# Designing a minibinder against a Methylococcaceae transmembrane protein

The surface covered by this binder is built from several helices, a stretch of β-strand and their neighbouring loops. It mixes aromatic and aliphatic side chains with polar groups, including several lysines. It belongs to a transmembrane protein from Methylococcaceae, and the sequence here may represent just one domain.

Target sequence: MFSTLKALPGFTLALLMYLVAPTAYEQGLGEDTLKALYSYKFALFTDWPVTKLNDSNNTFGFCIIGRNPFGQAALDTIQDKPVKNKPIQIEVFNSGVLSEASLNHCHIAYISHSESQNLPTLLSRLHPLPILTISDISNFSAHGGMITLVKSGEHIQFQINPNAVNEAGLSISSKIIELATLVNTTPR

Starting binder, a helical design of 68 residues: SEIYRRLLELFVSAPGNEDAQRLFFLFVIGDFEELARAAQSPDFDFSDYGDPSEREEIKRLAEELARE

Computed backbone of the complex, before any changes:
Amino acid sequence: MFSTLKALPGFTLALLMYLVAPTAYEQGLGEDTLKALYSYKFALFTDWPVTKLNDSNNTFGFCIIGRNPFGQAALDTIQDKPVKNKPIQIEVFNSGVLSEASLNHCHIAYISHSESQNLPTLLSRLHPLPILTISDISNFSAHGGMITLVKSGEHIQFQINPNAVNEAGLSISSKIIELATLVNTTPR
Amino acid sequence: SEIYRRLLELFVSAPGNEDAQRLFFLFVIGDFEELARAAQSPDFDFSDYGDPSEREEIKRLAEELARE
């Protein structure tokens, strides 16, 4: 006489438990972690000149210029991920003591907000070098930087200055370019 | 937001081909409609998602996120 309806409660309970997300897990990746991951992913879609990749250094240089905006948890998400078959090397530089030898190591330069007042000088120095420049400084790409990360609510969008990219001898995949807001482009 | 966290875990673990990595960019910019469409394309290269269950999970979760 008893219907076997007891199996239904088990499935519905499991489904309800999946809908109740712990807030601590949902906040496990902060904004700085997303920006670090974003920068790493851009490296996967960027091509450097062969002379830059085939130098005597066997590391991929991720250089942070200025006050480090990344917590250790953010850096740990990219620390063990190779780029262009090279182990990543993360280094933080004070712009006041940044040397040419240090810059020769860098493939990416993440420019901290702390460099906002020094940005024109820093970009004039970086611009001719085959180094991918990334920042969340307002209008960074409009002022000669390559990639601006733009927070929009819970999302991070990006602007690309394709002229700055090309003048440094770099190339970014068209699949990523199509997702960007382009700035300082040649008018048609 | 459990959907958001699960998709982010899947994208972080798959560092491979351009198709897989494009899903990460779509996810972070919040274009969830294109995310769902791209993940369902018959031309999508799922080779970095070696487990077929992960492919189906990405498709399902992307569709759910796009309905928000």

All structures and changes in binding described here come from computation, not experiment. Each variant is made from the best design so far, called the reference, and compared with it. The first reference is the starting design, which cannot be placed on the target with confidence.

## The first two binder helices and the surface they face

I29M, in the binder's second helix, ranks better. The design now settles into a defined position, where M29 lies against target Q157, F158 and L179 and makes a backbone hydrogen bond to Q157. Methionine is longer and more flexible than isoleucine, which may let it span the gap between the target's strand and the adjacent helix. This variant becomes the reference.

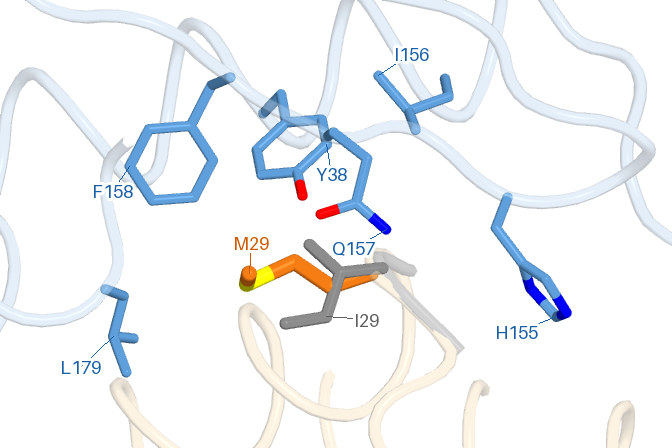
Binder mutation I29M, with the old side chain in gray, the new one in orange, and target residues including Q157, F158 and L179 in blue. In every panel, a dashed line is a polar contact in that particular model; the text follows the consensus of the predictions, so the two can differ.

V12F, in the first helix, is a large predicted loss. The valine rests on target L37, whereas the phenylalanine variant has no reliable placement. Both residues are hydrophobic, so size or shape is the likelier problem: an aromatic ring may not fit where a valine does.

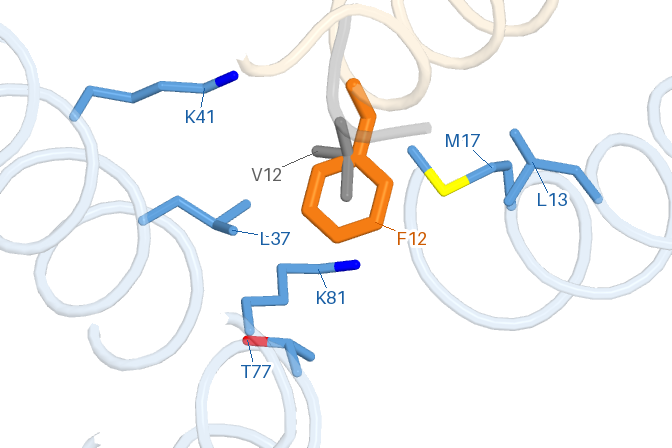
Binder mutation V12F near target L37, K41, T77 and K81.

F25H ranks far worse. In the reference, this second-helix phenylalanine sits among target Y38, K41, F42, F45, F158, I176 and L179, a largely nonpolar pocket. With histidine, the binder's position becomes uncertain. Histidine is also aromatic, but it is smaller, and its ring nitrogens are probably costly to bury without hydrogen-bonding partners.

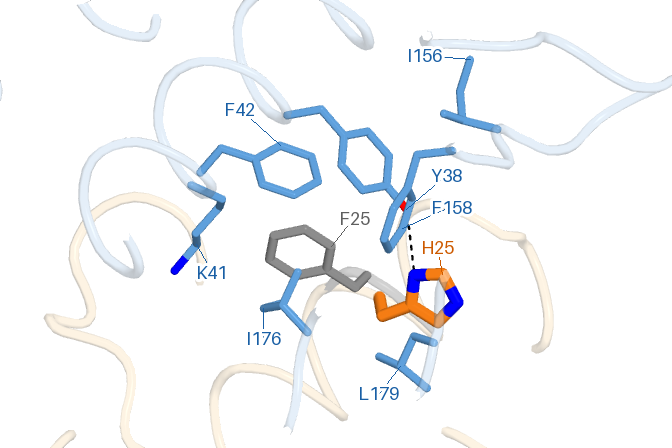
Binder mutation F25H among target Y38, F42, F158, I176 and L179.

M29E is predicted to be very harmful. The methionine's packing against target Q157, F158 and L179 gives way to a complex with no dependable arrangement. Glutamate has a similar reach, but it would bring a negative charge against phenylalanine and leucine, which suggests that length alone is not enough here.

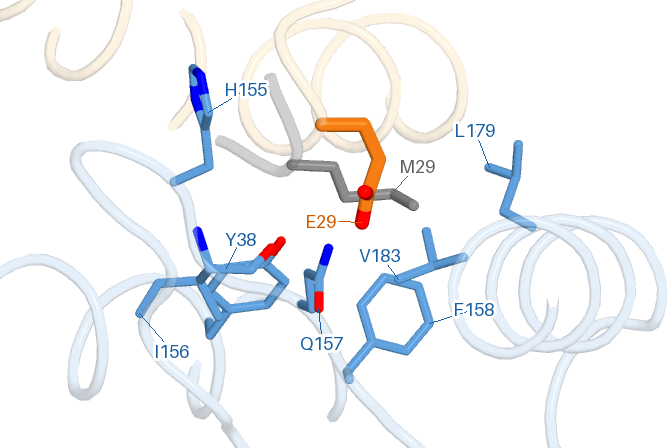
Binder mutation M29E beside target Q157, F158 and L179.

With F24L, also in the second helix, the design ranks far worse. The original ring lies across target L37, Y38 and K41, and the leucine variant cannot be docked convincingly. A broad, flat ring can cover both a tyrosine and the hydrocarbon stem of a lysine, while leucine probably covers too little.

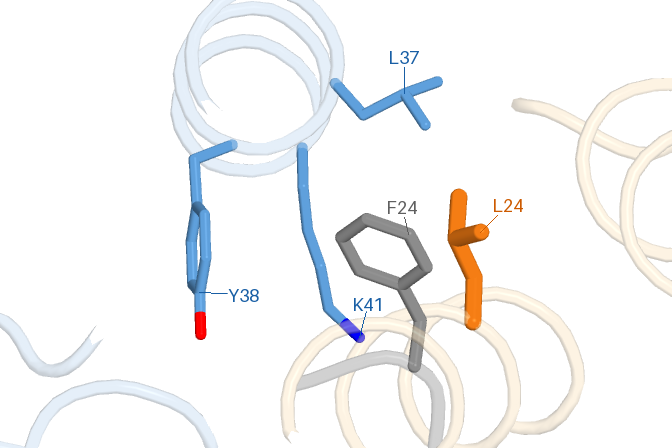
Binder mutation F24L with target L37, Y38 and K41.

F11W, back in the first helix, is a predicted loss. F11 makes a backbone hydrogen bond to target K41, while W11 only grazes that lysine. A side chain can influence a bond made by its backbone, and the bulkier indole may shift the helix enough to break this one. The reference still carries I29M alone.

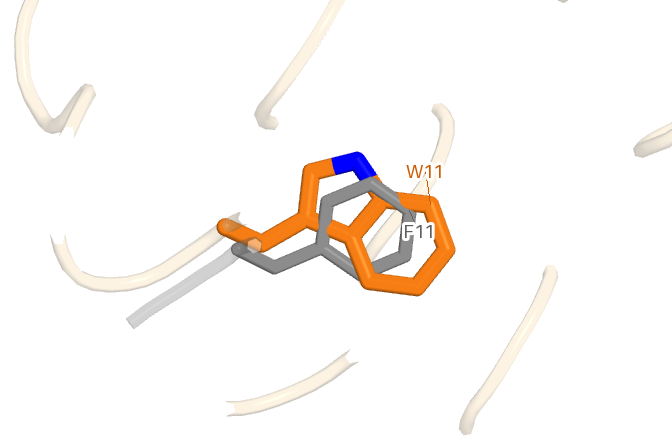
Binder mutation F11W, with no target residue near enough to be drawn.

## Around the ends of the second helix

G30D, in the loop after the second helix, ranks far worse. The glycine makes only glancing contact with target H155, yet the aspartate variant lacks a credible binding position. So slight a contact does not explain the result. One possibility is that the loop needs backbone angles that glycine adopts more easily than other residues.

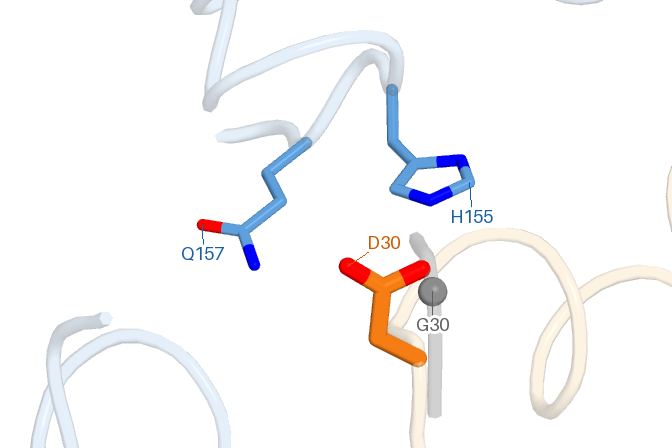
Binder mutation G30D near target H155 and Q157.

D19P, early in the second helix, brings a large predicted loss. The aspartate forms a salt bridge with target K175, and with proline the modelled complex is no longer trustworthy. Proline removes the charge and also constrains the backbone. Either could be responsible, and this variant cannot separate them.

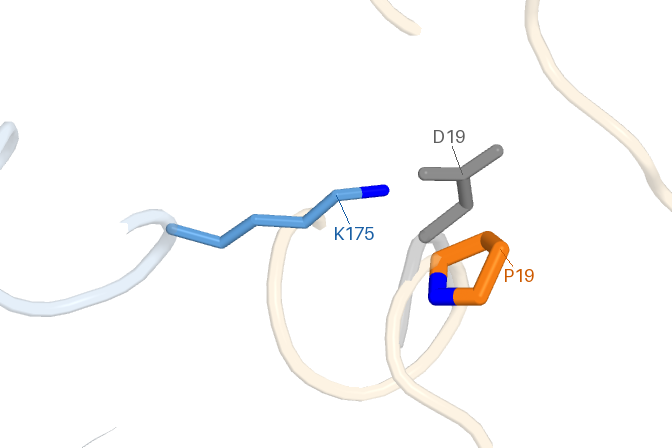
Binder mutation D19P, laid onto the reference's pose, with target K175.

F32M, in the third helix, is predicted to be harmful. Phenylalanine leans on target H155, which methionine hardly reaches. The backbone hydrogen bond from binder M29 to target Q157 also disappears, so the ring may help hold this whole part of the binder against the strand.

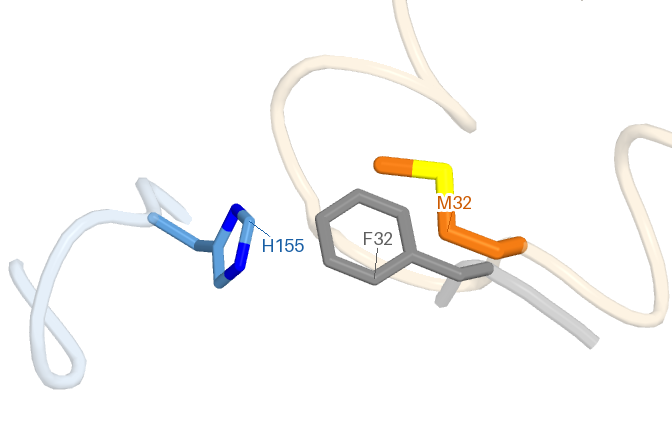
Binder mutation F32M next to target H155.

V28P, late in the second helix, ranks far worse. The valine touches target L34, Y38 and I156, and its main chain hydrogen-bonds to that of I156. No convincing complex emerges with proline. Lacking an amide hydrogen, proline tends to disrupt a helix, and here it probably distorts the turn that meets the target's strand. None of these mutations is kept.

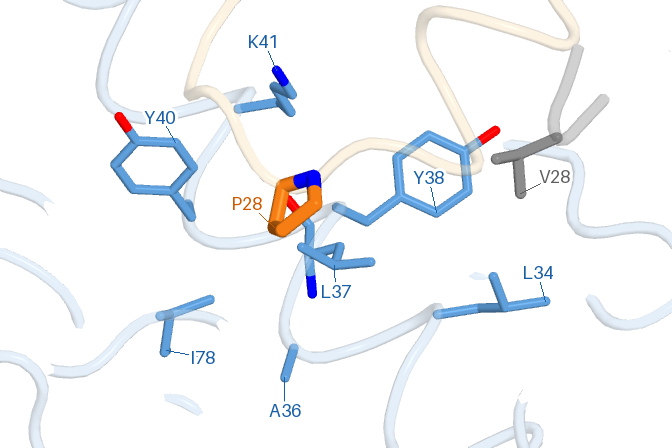
Binder mutation V28P, superimposed on the reference's pose, with target L34, L37, Y38 and K41.

## The rim of the site and the patch around target Y38

L8E, in the first helix, is predicted to be harmless, ranking about level with the reference. Leucine contacts target L34. Glutamate instead lies against target G28 and L29 and hydrogen-bonds to the backbone of L29. The new polar contact may offset the lost hydrophobic one, as is plausible at a rim where a charge can stay hydrated. The reference keeps its leucine.

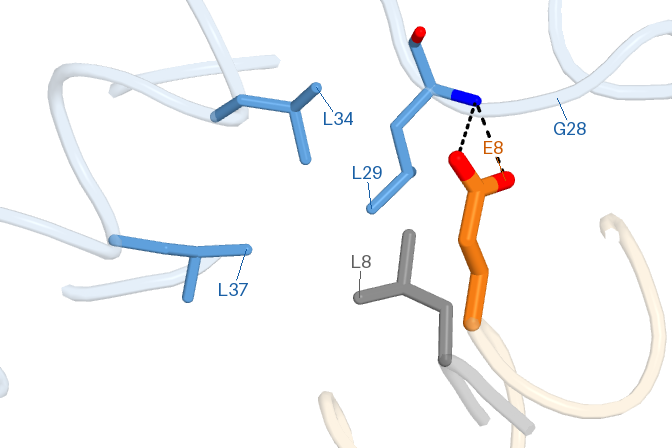
Binder mutation L8E with target G28, L29, L34 and L37.

G30V is a large predicted loss. Where the loop glycine just brushes target H155, valine leaves the binder without a clear position. A charged and a hydrophobic replacement have now fared alike, which strengthens the inference that this loop needs glycine's backbone freedom or small size.

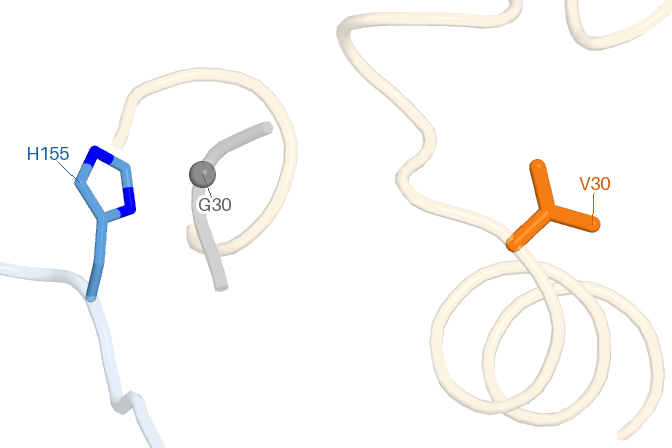
Binder mutation G30V, overlaid on the reference's pose, beside target H155.

F24I ranks far worse. The phenylalanine's contacts with target L37, Y38 and K41 again give way to an uncertain placement. Isoleucine and leucine branch differently but share this outcome, so the missing feature is probably the size and flatness of the ring.

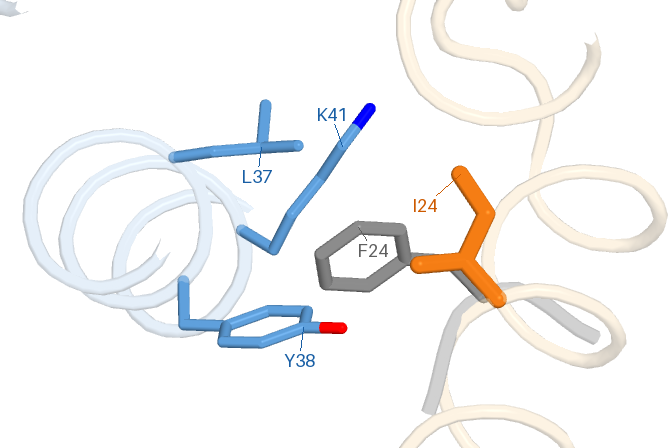
Binder mutation F24I alongside target L37, Y38 and K41.

V28A is predicted to be helpful. Alanine keeps the contact with target Y38 and the main-chain hydrogen bond with I156, while giving up valine's packing on L34 and I156. Elsewhere, binder V12 now reaches target T77 and binder F24 reaches target L34, although binder F25 loses target L179. The smaller side chain may let the binder seat itself more comfortably, and alanine also favors helices more than valine does. The reference now carries I29M and V28A.

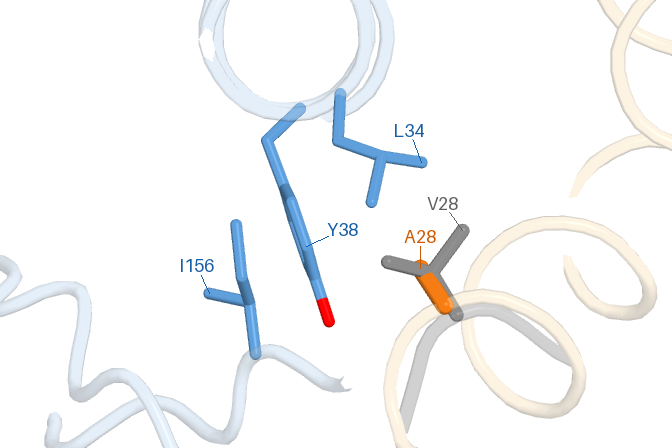
Binder mutation V28A with target L34, Y38 and I156.

A28L ranks far worse than this new reference. Leucine still meets target Y38, but the main-chain bond with I156 is gone. Binder F25 regains target L179, while binder F24 loses target L34, and salt bridges break between binder E18 and target K175 and between binder R22 and target E178. Such widespread changes suggest that the larger side chain levers the helix out of position. Alanine stays.

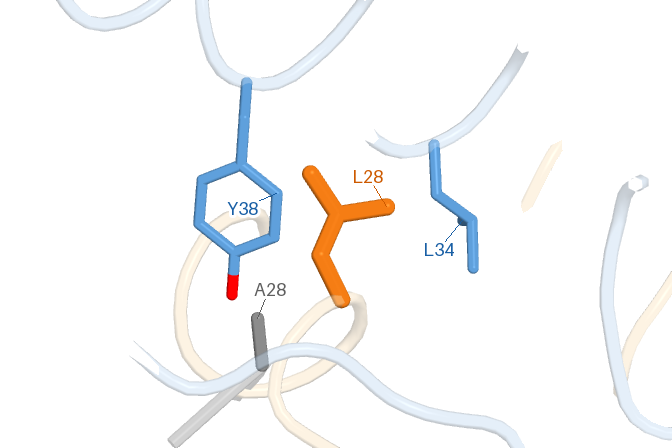
Binder mutation A28L near target L34 and Y38.

## The surface around target L179

M29I, a return to the starting residue, is predicted to be very harmful. Isoleucine preserves the backbone hydrogen bond to target Q157 and the packing against Q157 and F158, but it falls short of target L179, which binder R22 also stops touching. Methionine thus ranks better with either valine or alanine at binder position 28, plausibly because of its reach, and it is retained.

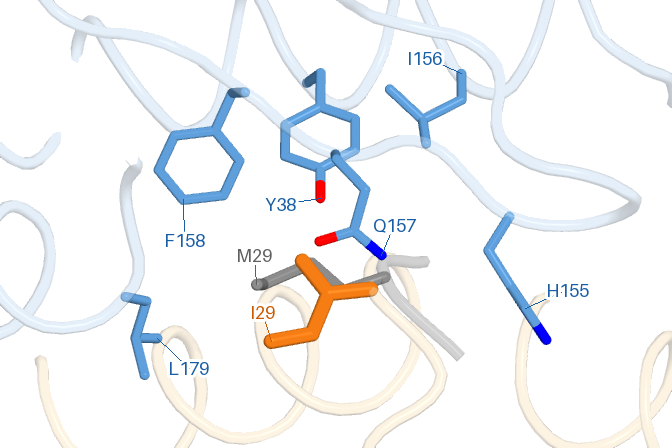
Binder mutation M29I with target Q157, F158 and L179.

R22F, in the second helix, gives a predicted gain. Arginine forms a salt bridge with target E178 and touches L179, whereas phenylalanine nestles among target F45, K175, I176 and L179. Binder F25 recovers its contact with target L179, and binder E18 loses its salt bridge to target K175. Burying more nonpolar surface appears to outweigh the lost charge pairs, which often contribute little when exposed to water. The mutation is kept.

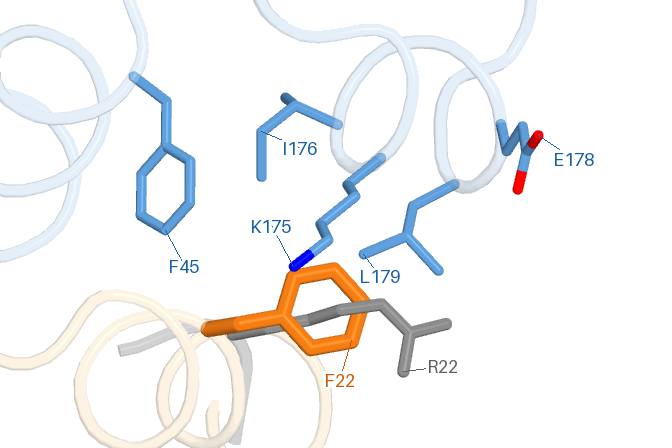
Binder mutation R22F among target F45, K175, I176, E178 and L179.

## The interface as a whole

The best design combines R22F, V28A and I29M. It ranks far better than the start, and its interface is predicted with confidence.

Final binder: SEIYRRLLELFVSAPGNEDAQFLFFLFAMGDFEELARAAQSPDFDFSDYGDPSEREEIKRLAEELARE

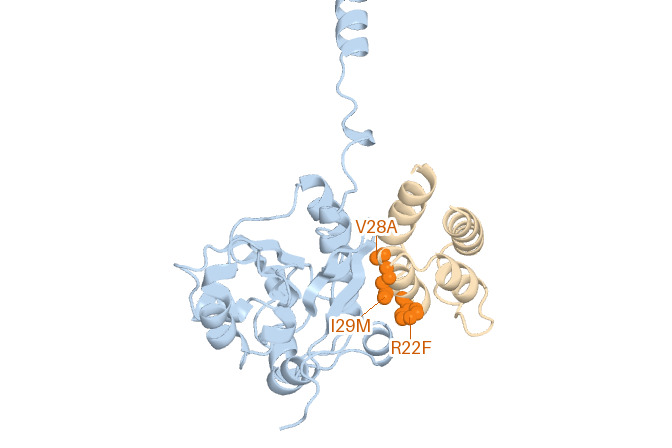
The final complex, with the target in pale blue, the binder in pale orange, and the side chains changed by R22F, V28A and I29M as orange spheres.

The predictions favor a binder whose second helix presents a broad hydrophobic face. Phenylalanine suits binder position 25 in the pocket lined by target F42, F158 and I176, position 24 against target L37, Y38 and K41, and position 22 over target F45 and L179. Near the target's strand, they favor a small alanine at binder position 28 and a long, unbranched, nonpolar methionine at 29, with backbone hydrogen bonds to target I156 and Q157.

Around that core, the predictions favor keeping the binder's compact V12, its loop residue G30, its rings at F11 and F32, and D19 opposite target K175. Binder position 8 accepts either leucine or glutamate. They argue against polar or charged replacements at 25 and 29, isoleucine at 29, aliphatic substitutes for the ring at 24, added bulk at 11, 12, 28 or 30, and proline near either end of the second helix.